The target is a PadR family transcriptional regulator from Alphaproteobacteria. The site is a pair of β-strands together with a neighbouring helix and nearby loops, and the binder is a nanobody, numbered here sequentially along its chain.

Target sequence: MARAPNTSPQAIKLFSAMVSGANQWRHGYDLMQASGLKSGTLYPLLIRLTESDLLESQWSETEGGRPRARQVYRLTKNGISFASSLLAEECVRDLFKPVASP

Starting nanobody: QVQLVESGGGLVQAGDSLRLSCAASGLTFSRVQSGWFRQAPGREREFVASINRSGKTNYGTDSVKGRFAISRDNAKNTMYLQMNSLKPEDTAVYYCAANVLGRSGGLTDYWGQGTQVTVSS

This is the structural model for those sequences.
């Protein structure tokens, strides 16, 4: 049985790093530091989440007006909703078993 | 095989406008990030403008912001750079570029051959 897309432990780490500053564009290097993911794990995940429209990316001018540009990433509106729900479910799962309702 | 072909460059006077075009084959602009870079002689290639998959735009230095506008026509699979109030400092070879799905931390997957823009004073 395949797990639901974009719900891996690695995705949860990345979402946790991105949700508190969701309006900010972040470099991949900054996301490695914030999430603890290595580049070999992080960049394929960034691509998959972008394909799913949970992230968006753009080129951004580097600091100091230098001519180089780097990719920056942030959660889309759908990504914020998805990540917030996923993280809330992880917290609830750790604290409670499901409550049967009427 | 991806090809990006720029057009619309030329020699103009300071204060003039130009519109550059980039036609693509082998990729679809609405599915990638694309943009414009420029390189003046003896300088590093410089980021000018980008438009991402969702259509959000971003611009390089403050000196181009407000004067240049990037746009995309998905039906024609063509990207544009409208350059207004041109200055001699805008003289450069302008390159169309595309990056698939935001990969490679700022590296560009595809480049055009470039089109020369020369702005005389």
């Amino acid at each position: 049985m395949a797990r639901a897309p974009n719900t891996s432990p690695q995705a949860i780490k990345l979402f946790s790093a991105m949700v508190s500053g969701a309006n900010q564009w972040r470099h991949g290097y900054d996301l490695m530091q914030a999430s603890g993911l290595k580049s070999g794990t992080l960049y394929p995940l960034l691509i998959r989440l972008t394909e799913s429209d949970l992230l968006e990316s753009q080129w951004s001018e580097t600091e100091g007006g230098r001519p180089r540009a780097r990719q920056v990433y942030r959660l889309t509106k759908n990504g914020i909703s998805f990540a917030s729900s996923l993280l809330a479910e992880e917290c609830v799962r750790d604290l409670f078993k499901p409550v049967a309702s009427p | 095989q991806v090809q990006l072909v720029e057009s619309g460059g030329g020699l103009v006077q300071a204060g003039d406008s130009l519109r550059l075009s980039c036609a693509a084959s082998g990729l679809t602009f609405s599915r990638v990030q694309s943009g414009w870079f420029r390189q003046a002689p003896g300088r590093e290639r410089e980021f000018v403008a980008s438009i991402n998959r969702s259509g959000k735009t971003n611009y390089g230095t403050d000196s181009v912001k407000g004067r240049f506008a990037i746009s995309r026509d998905n039906a024609k699979n063509t990207m544009y750079l409208q350059m207004n109030s041109l200055k001699p400092e805008d003289t450069a070879v302008y390159y169309c570029a595309a990056n698939v799905l935001g990969r490679s931390g700022g590296l560009t997957d595809y480049w055009g051959q470039g089109t020369q823009v020369t702005v005389s004073s």

The structures and binding effects that follow may be plausible, but all are computed rather than measured.

In the starting model, the target's Trp59 lies against the nanobody's Gln33, Phe37, Phe47, Ser50, Asn99 and Thr108. The nanobody's Gln33, Asn52 and Asn58 hydrogen-bond to the backbone of the target strand carrying that tryptophan.

The first mutant, S50T/L101Q/G102V/T108E, is predicted to weaken binding greatly. The nanobody's Ser50 and Thr108 both rest on target Trp59, while Leu101 and Gly102 in CDR3 contribute little contact. The mutant finds no reliable pose. Branching or charge beside the indole ring could be responsible, but the replacements cannot be separated.

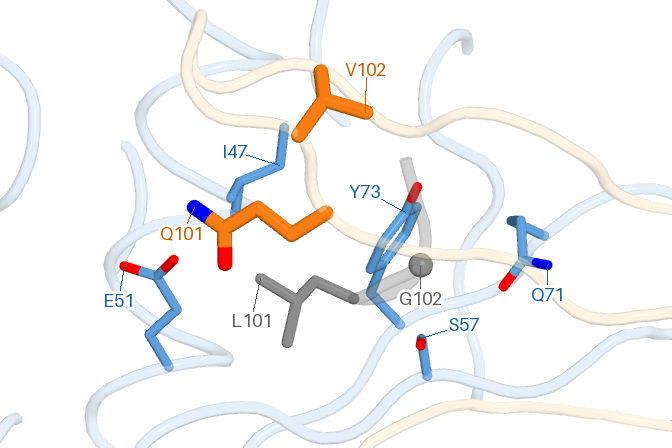
L101Q and G102V overlaid on the earlier pose near target Ile47, Glu51 and Gln71, with old side chains gray, new ones orange and target residues blue. Throughout, dashed lines are the polar contacts of just the one model drawn; the text follows the consensus of the predictions, so the two can differ.

With Q33M/N52K/N99R/G106D, predicted affinity is much lower. The nanobody's Gln33 and Asn99 both lie on target Trp59 and hydrogen-bond to Gln71, and Asn52 bonds to the backbone of target Ser57. Exchanging all these amides for longer side chains probably dismantles that network, and the complex no longer models convincingly.

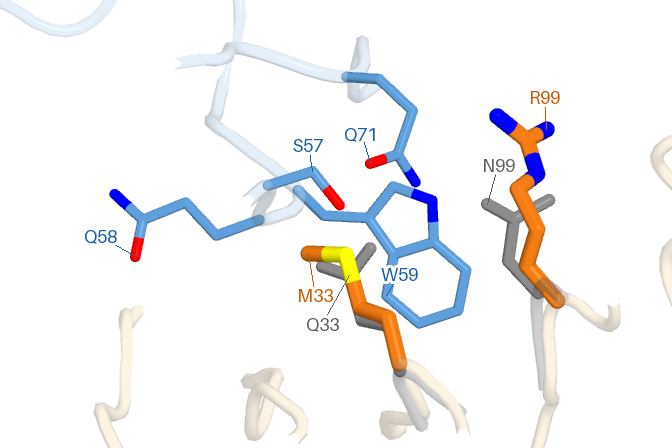
Q33M and N99R overlaid on the earlier pose, with target Ser57, Gln58, Trp59 and Gln71.

Q33Y/G35F/G105F/T108F is also predicted to be very damaging. Three of these nanobody positions, 33, 35 and 108, border target Trp59. No dependable pose emerges, and I suspect there is too little room for so many new aromatic rings.

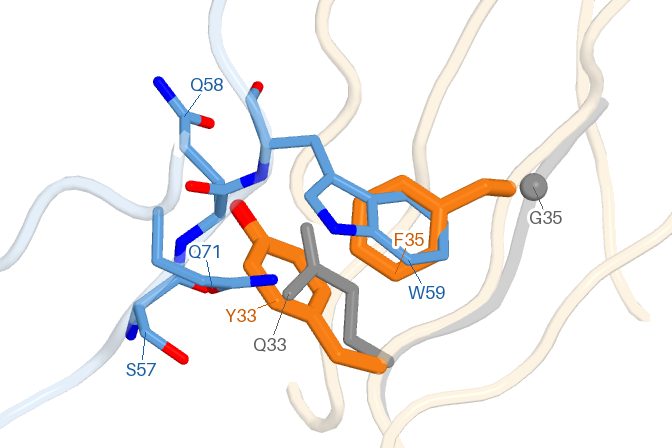
Q33Y and G35F overlaid on the earlier pose around target Gln58, Trp59 and Gln71.

The modelled interaction gets weaker with N52L/R103S. The nanobody's Arg103 only grazes target Ile47, whereas Asn52 in CDR2 makes a hydrogen bond to the Ser57 backbone that a leucine side chain cannot. That loss is the likelier cause, though the mutant's pose is too uncertain to check.

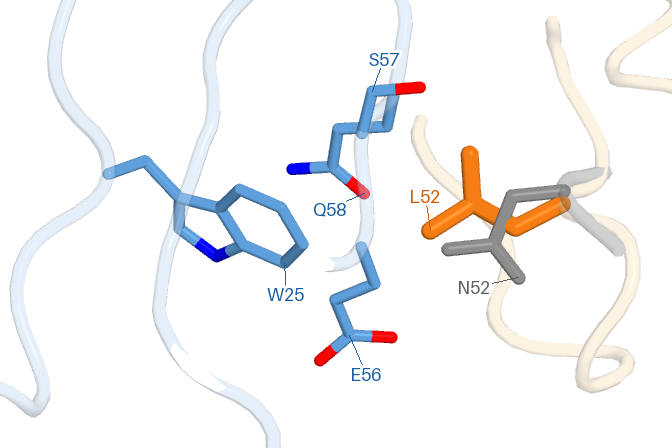
N52L overlaid on the earlier pose beside target Glu56, Ser57 and Gln58.

For Q33T/R53K, predicted affinity is far lower, again without a settled pose. The nanobody's Arg53 only brushes target Thr50 and Glu51, and lysine preserves its charge. Threonine at 33, however, may be too short to cover target Gln58 and Trp59 and reach Gln71.

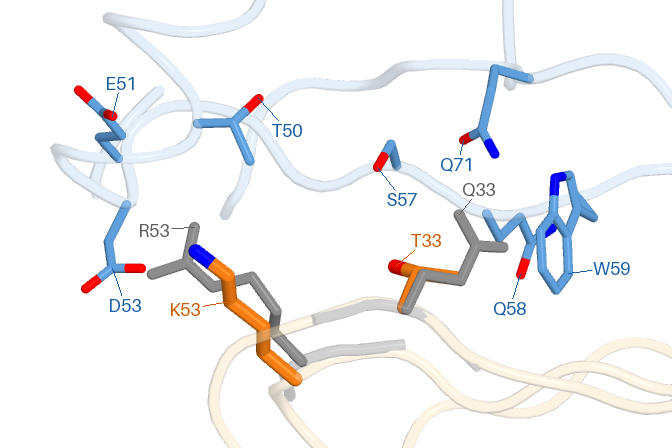
Q33T and R53K overlaid on the earlier pose, with target Thr50, Asp53, Trp59 and Gln71.

G102R alone is predicted to weaken binding. This CDR3 glycine has no lasting contact with the target and the mutant cannot be placed reliably, so contacts offer no explanation. The loop may need glycine's flexibility or small size.

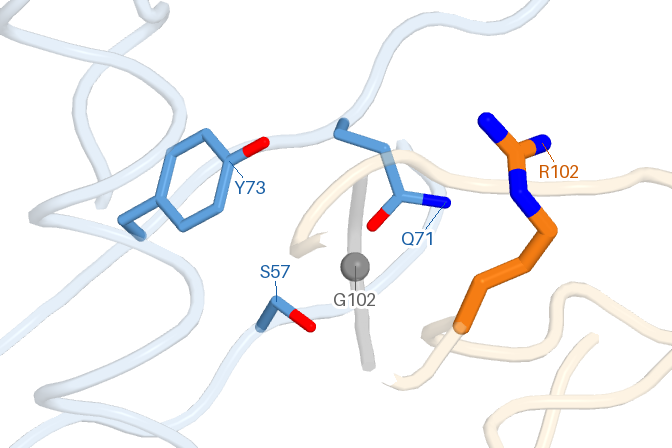
G102R overlaid on the earlier pose near target Ser57, Gln71 and Tyr73.

K56T is predicted to strengthen binding. Lys56 in CDR2 leans on target Trp25 but brings its positive charge close to target Arg74. Threonine touches Trp25, Glu56 and Gln58 only lightly, so the benefit probably comes from relieving repulsion. This mutant becomes the running best.

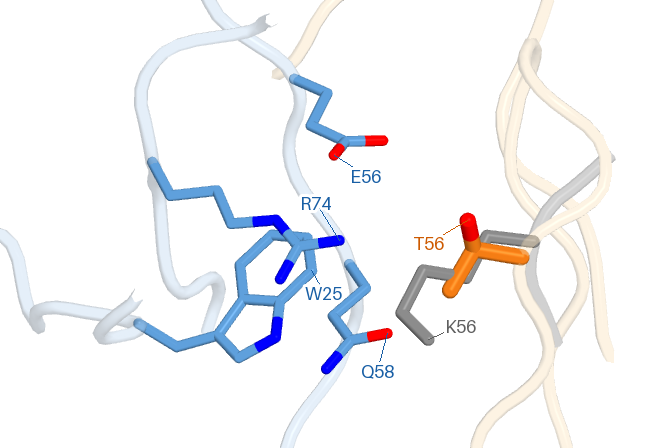
K56T with target Trp25, Glu56, Gln58 and Arg74.

Adding S54L makes the modelled interaction stronger. Ser54 in CDR2 hydrogen-bonds to target Glu56, and leucine packs against that residue instead, while framework Phe47 loses contact with target Glu61. Glutamate has an aliphatic stem, and covering it may be worth more than an exposed hydrogen bond. The running best now carries S54L/K56T.

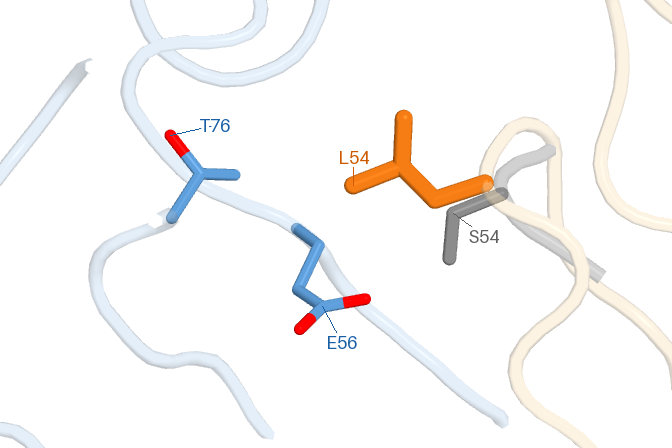
S54L with target Glu56 and Thr76.

Q33L is predicted to be tolerated, leaving affinity about the same. In this CDR1 position, leucine gives up glutamine's hydrogen bonds to the target's Trp59 backbone and Gln71, but packs against Gln58, Trp59 and Gln71. Elsewhere, the nanobody's Asn99 bonds to Gln71, Ala97 takes over from Thr108 against Trp59, and Leu107 meets target Ile47. Gains and losses seem to cancel, and the running best keeps glutamine.

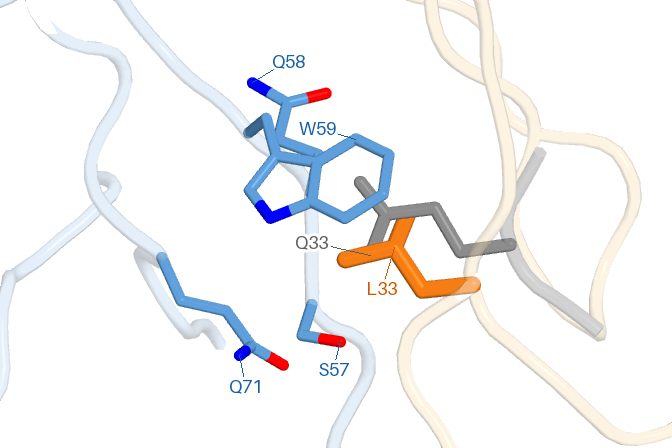
Q33L among target Ser57, Gln58, Trp59 and Gln71.

S50Y is predicted to be severely damaging. The small Ser50 of CDR2 sits directly against target Trp59, and with tyrosine there the model finds no credible pose. The new ring most likely occupies space that the tryptophan needs.

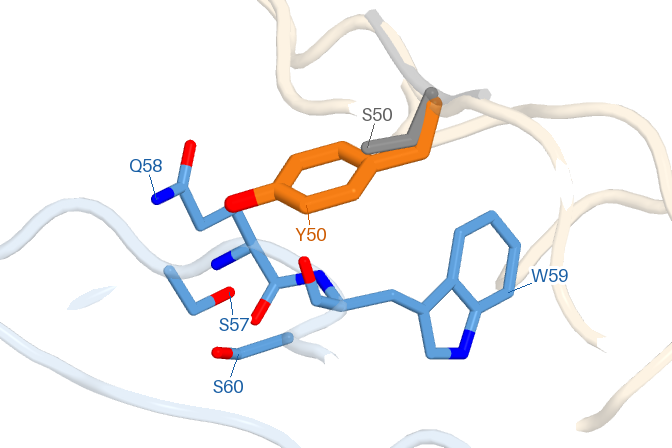
S50Y overlaid on the earlier pose next to target Gln58, Trp59 and Ser60.

Predicted affinity is much lower for N52H/L54E/L101Y/L107W. In the running best, Asn52 hydrogen-bonds to both target Glu56 and the Ser57 backbone, Leu54 covers Glu56, and the two CDR3 leucines make little or no contact. The mutant alters that bonding partner and puts an acid next to an acid. Either could matter, as could the added bulk, but there is no trustworthy pose to consult.

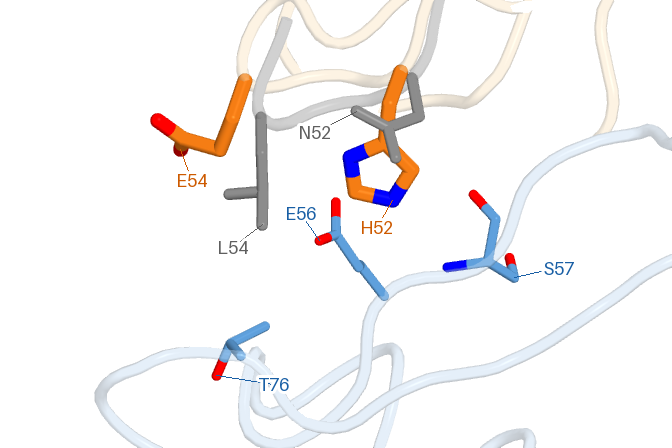
N52H and L54E overlaid on the earlier pose, with target Glu56, Ser57 and Thr76.

With Q33E, the modelled interaction gets weaker. Glutamate still hydrogen-bonds to target Trp59 and Gln71 and adds contact with Ser57, though it no longer packs on Gln58. The nanobody's Phe47 and Ala97 even gain contacts, with target Glu61 and Trp59 respectively. Contacts alone do not explain the result, and the likely cost is burying a charge where the neutral glutamine and leucine both fit.

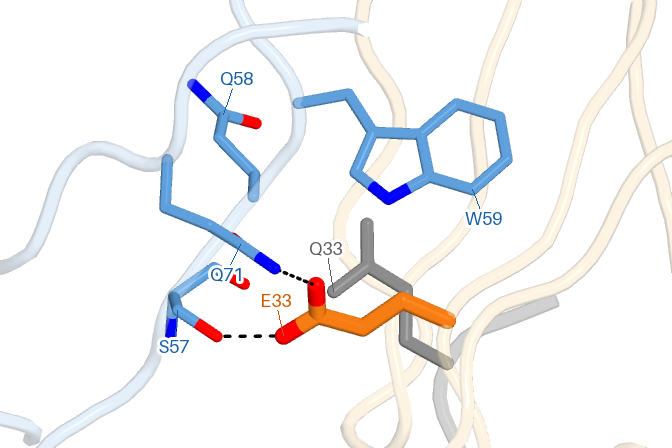
Q33E among target Ser57, Gln58, Trp59 and Gln71.

S34H/N52L/G105S/G106D is predicted to weaken binding sharply, and its pose is uncertain. The nanobody's Ser34 and Gly106 skim target Trp59, Gly105 has no regular partner, and Asn52 again loses the amide that bonds to target Glu56 and Ser57. Every mutant replacing Asn52 so far has fared worse, though each has carried other replacements too.

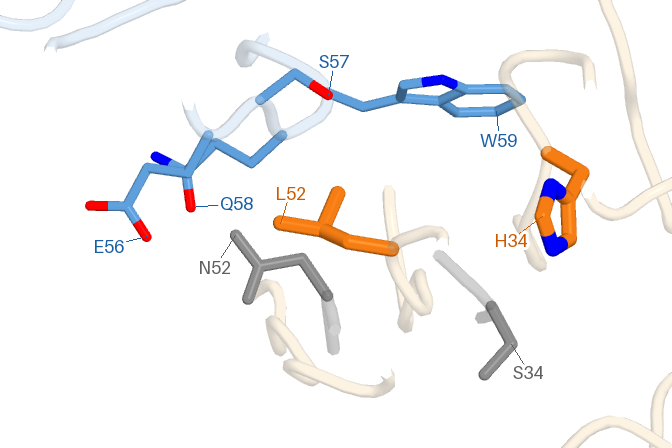
N52L and S34H overlaid on the target's Glu56, Ser57, Gln58 and Trp59.

Q33L/R53K/N99S/G106R is predicted to be advantageous. The nanobody's Leu33 packs against target Gln58, Trp59 and Gln71, while Ser99 keeps asparagine's contact with Trp59 and adds a hydrogen bond to Gln71. Lys53 retains the salt bridge to target Asp53 and the bond to the Thr50 backbone that arginine makes in the running best, and also reaches the Glu51 backbone. Arg106 finds no stable partner.

Elsewhere, the nanobody's Ser50 bonds to target Gln58, Thr108 leaves Trp59, and Arg45 comes unfavourably close to target Arg68. Since Q33L alone makes little difference, the gain presumably needs at least one of the other replacements. All four enter the running best.

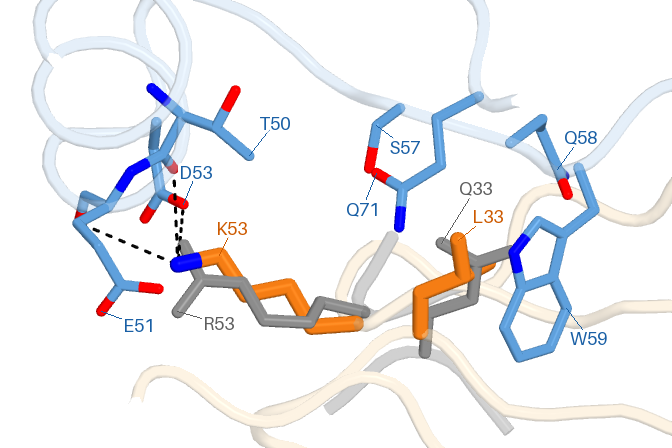
Q33L and R53K with target Thr50, Glu51, Asp53, Gln58, Trp59 and Gln71.

Predicted affinity is far lower after L33P. Where leucine fits closely against target Gln58, Trp59 and Gln71, proline makes only glancing contacts, and the nanobody's Ser50 and Thr56 lose their hydrogen bonds to Gln58. The short ring probably leaves a gap and may also distort CDR1.

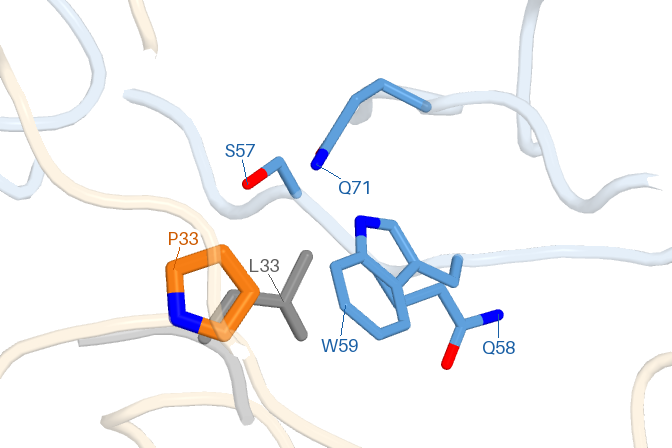
L33P among target Ser57, Gln58, Trp59 and Gln71.

L101P/G105L is predicted to strengthen binding. Both positions lie in CDR3, facing the target helix. Pro101 keeps leucine's contact with target Glu51 but drops Ile47, while Leu105 packs against target Pro44 and Arg48, where glycine only brushed Ile47. The nanobody's Arg45 moves away from target Arg68, although Ser50 and Thr56 lose their bonds to Gln58. New helix packing, a stiffer loop and reduced repulsion could each contribute. Both replacements are kept.

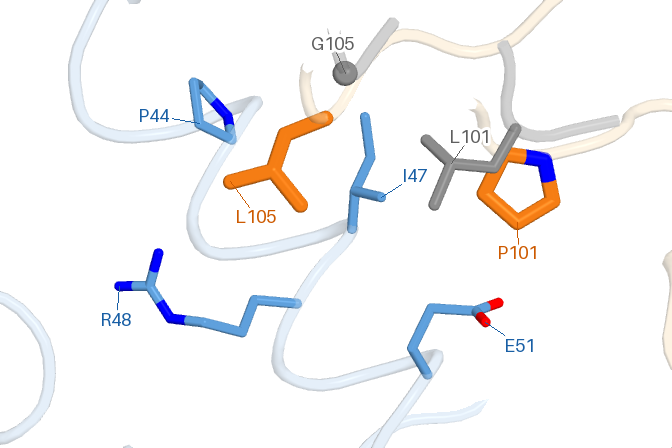
L101P and G105L with target Pro44, Ile47, Arg48 and Glu51.

The best design overall carries Q33L/R53K/S54L/K56T/N99S/L101P/G105L/G106R. Its interface is modelled with confidence, and its predicted affinity is much higher than that of the starting nanobody.

Final nanobody: QVQLVESGGGLVQAGDSLRLSCAASGLTFSRVLSGWFRQAPGREREFVASINKLGTTNYGTDSVKGRFAISRDNAKNTMYLQMNSLKPEDTAVYYCAASVPGRSLRLTDYWGQGTQVTVSS

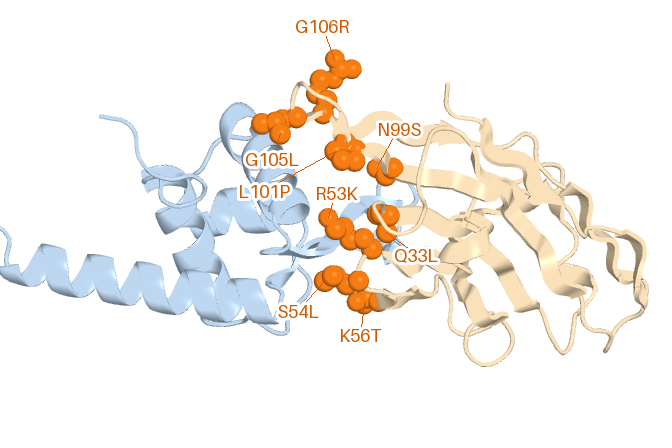
The whole final complex, with the target pale blue, the nanobody pale orange and side chains that differ from the start as orange spheres.

For this target, the predictions favor a snug, uncharged pocket around Trp59, built from the nanobody's Phe37 and Phe47 and small side chains at 50, 97 and 99, with position 99 also able to bond to target Gln71. Position 33 suits leucine or glutamine. Along the target strand, they favor keeping the nanobody's Asn52 and Asn58 for backbone hydrogen bonds, with leucine at 54 over target Glu56 and neutral threonine at 56 near target Arg74. A positive side chain at 53 complements target Asp53, and nonpolar CDR3 residues at 101, 105 and 107 cover the helix, although several of these choices were tested only in combination. The predictions argue against a bulky ring at 50, an acid or proline at 33, lysine at 56 and arginine in place of Gly102.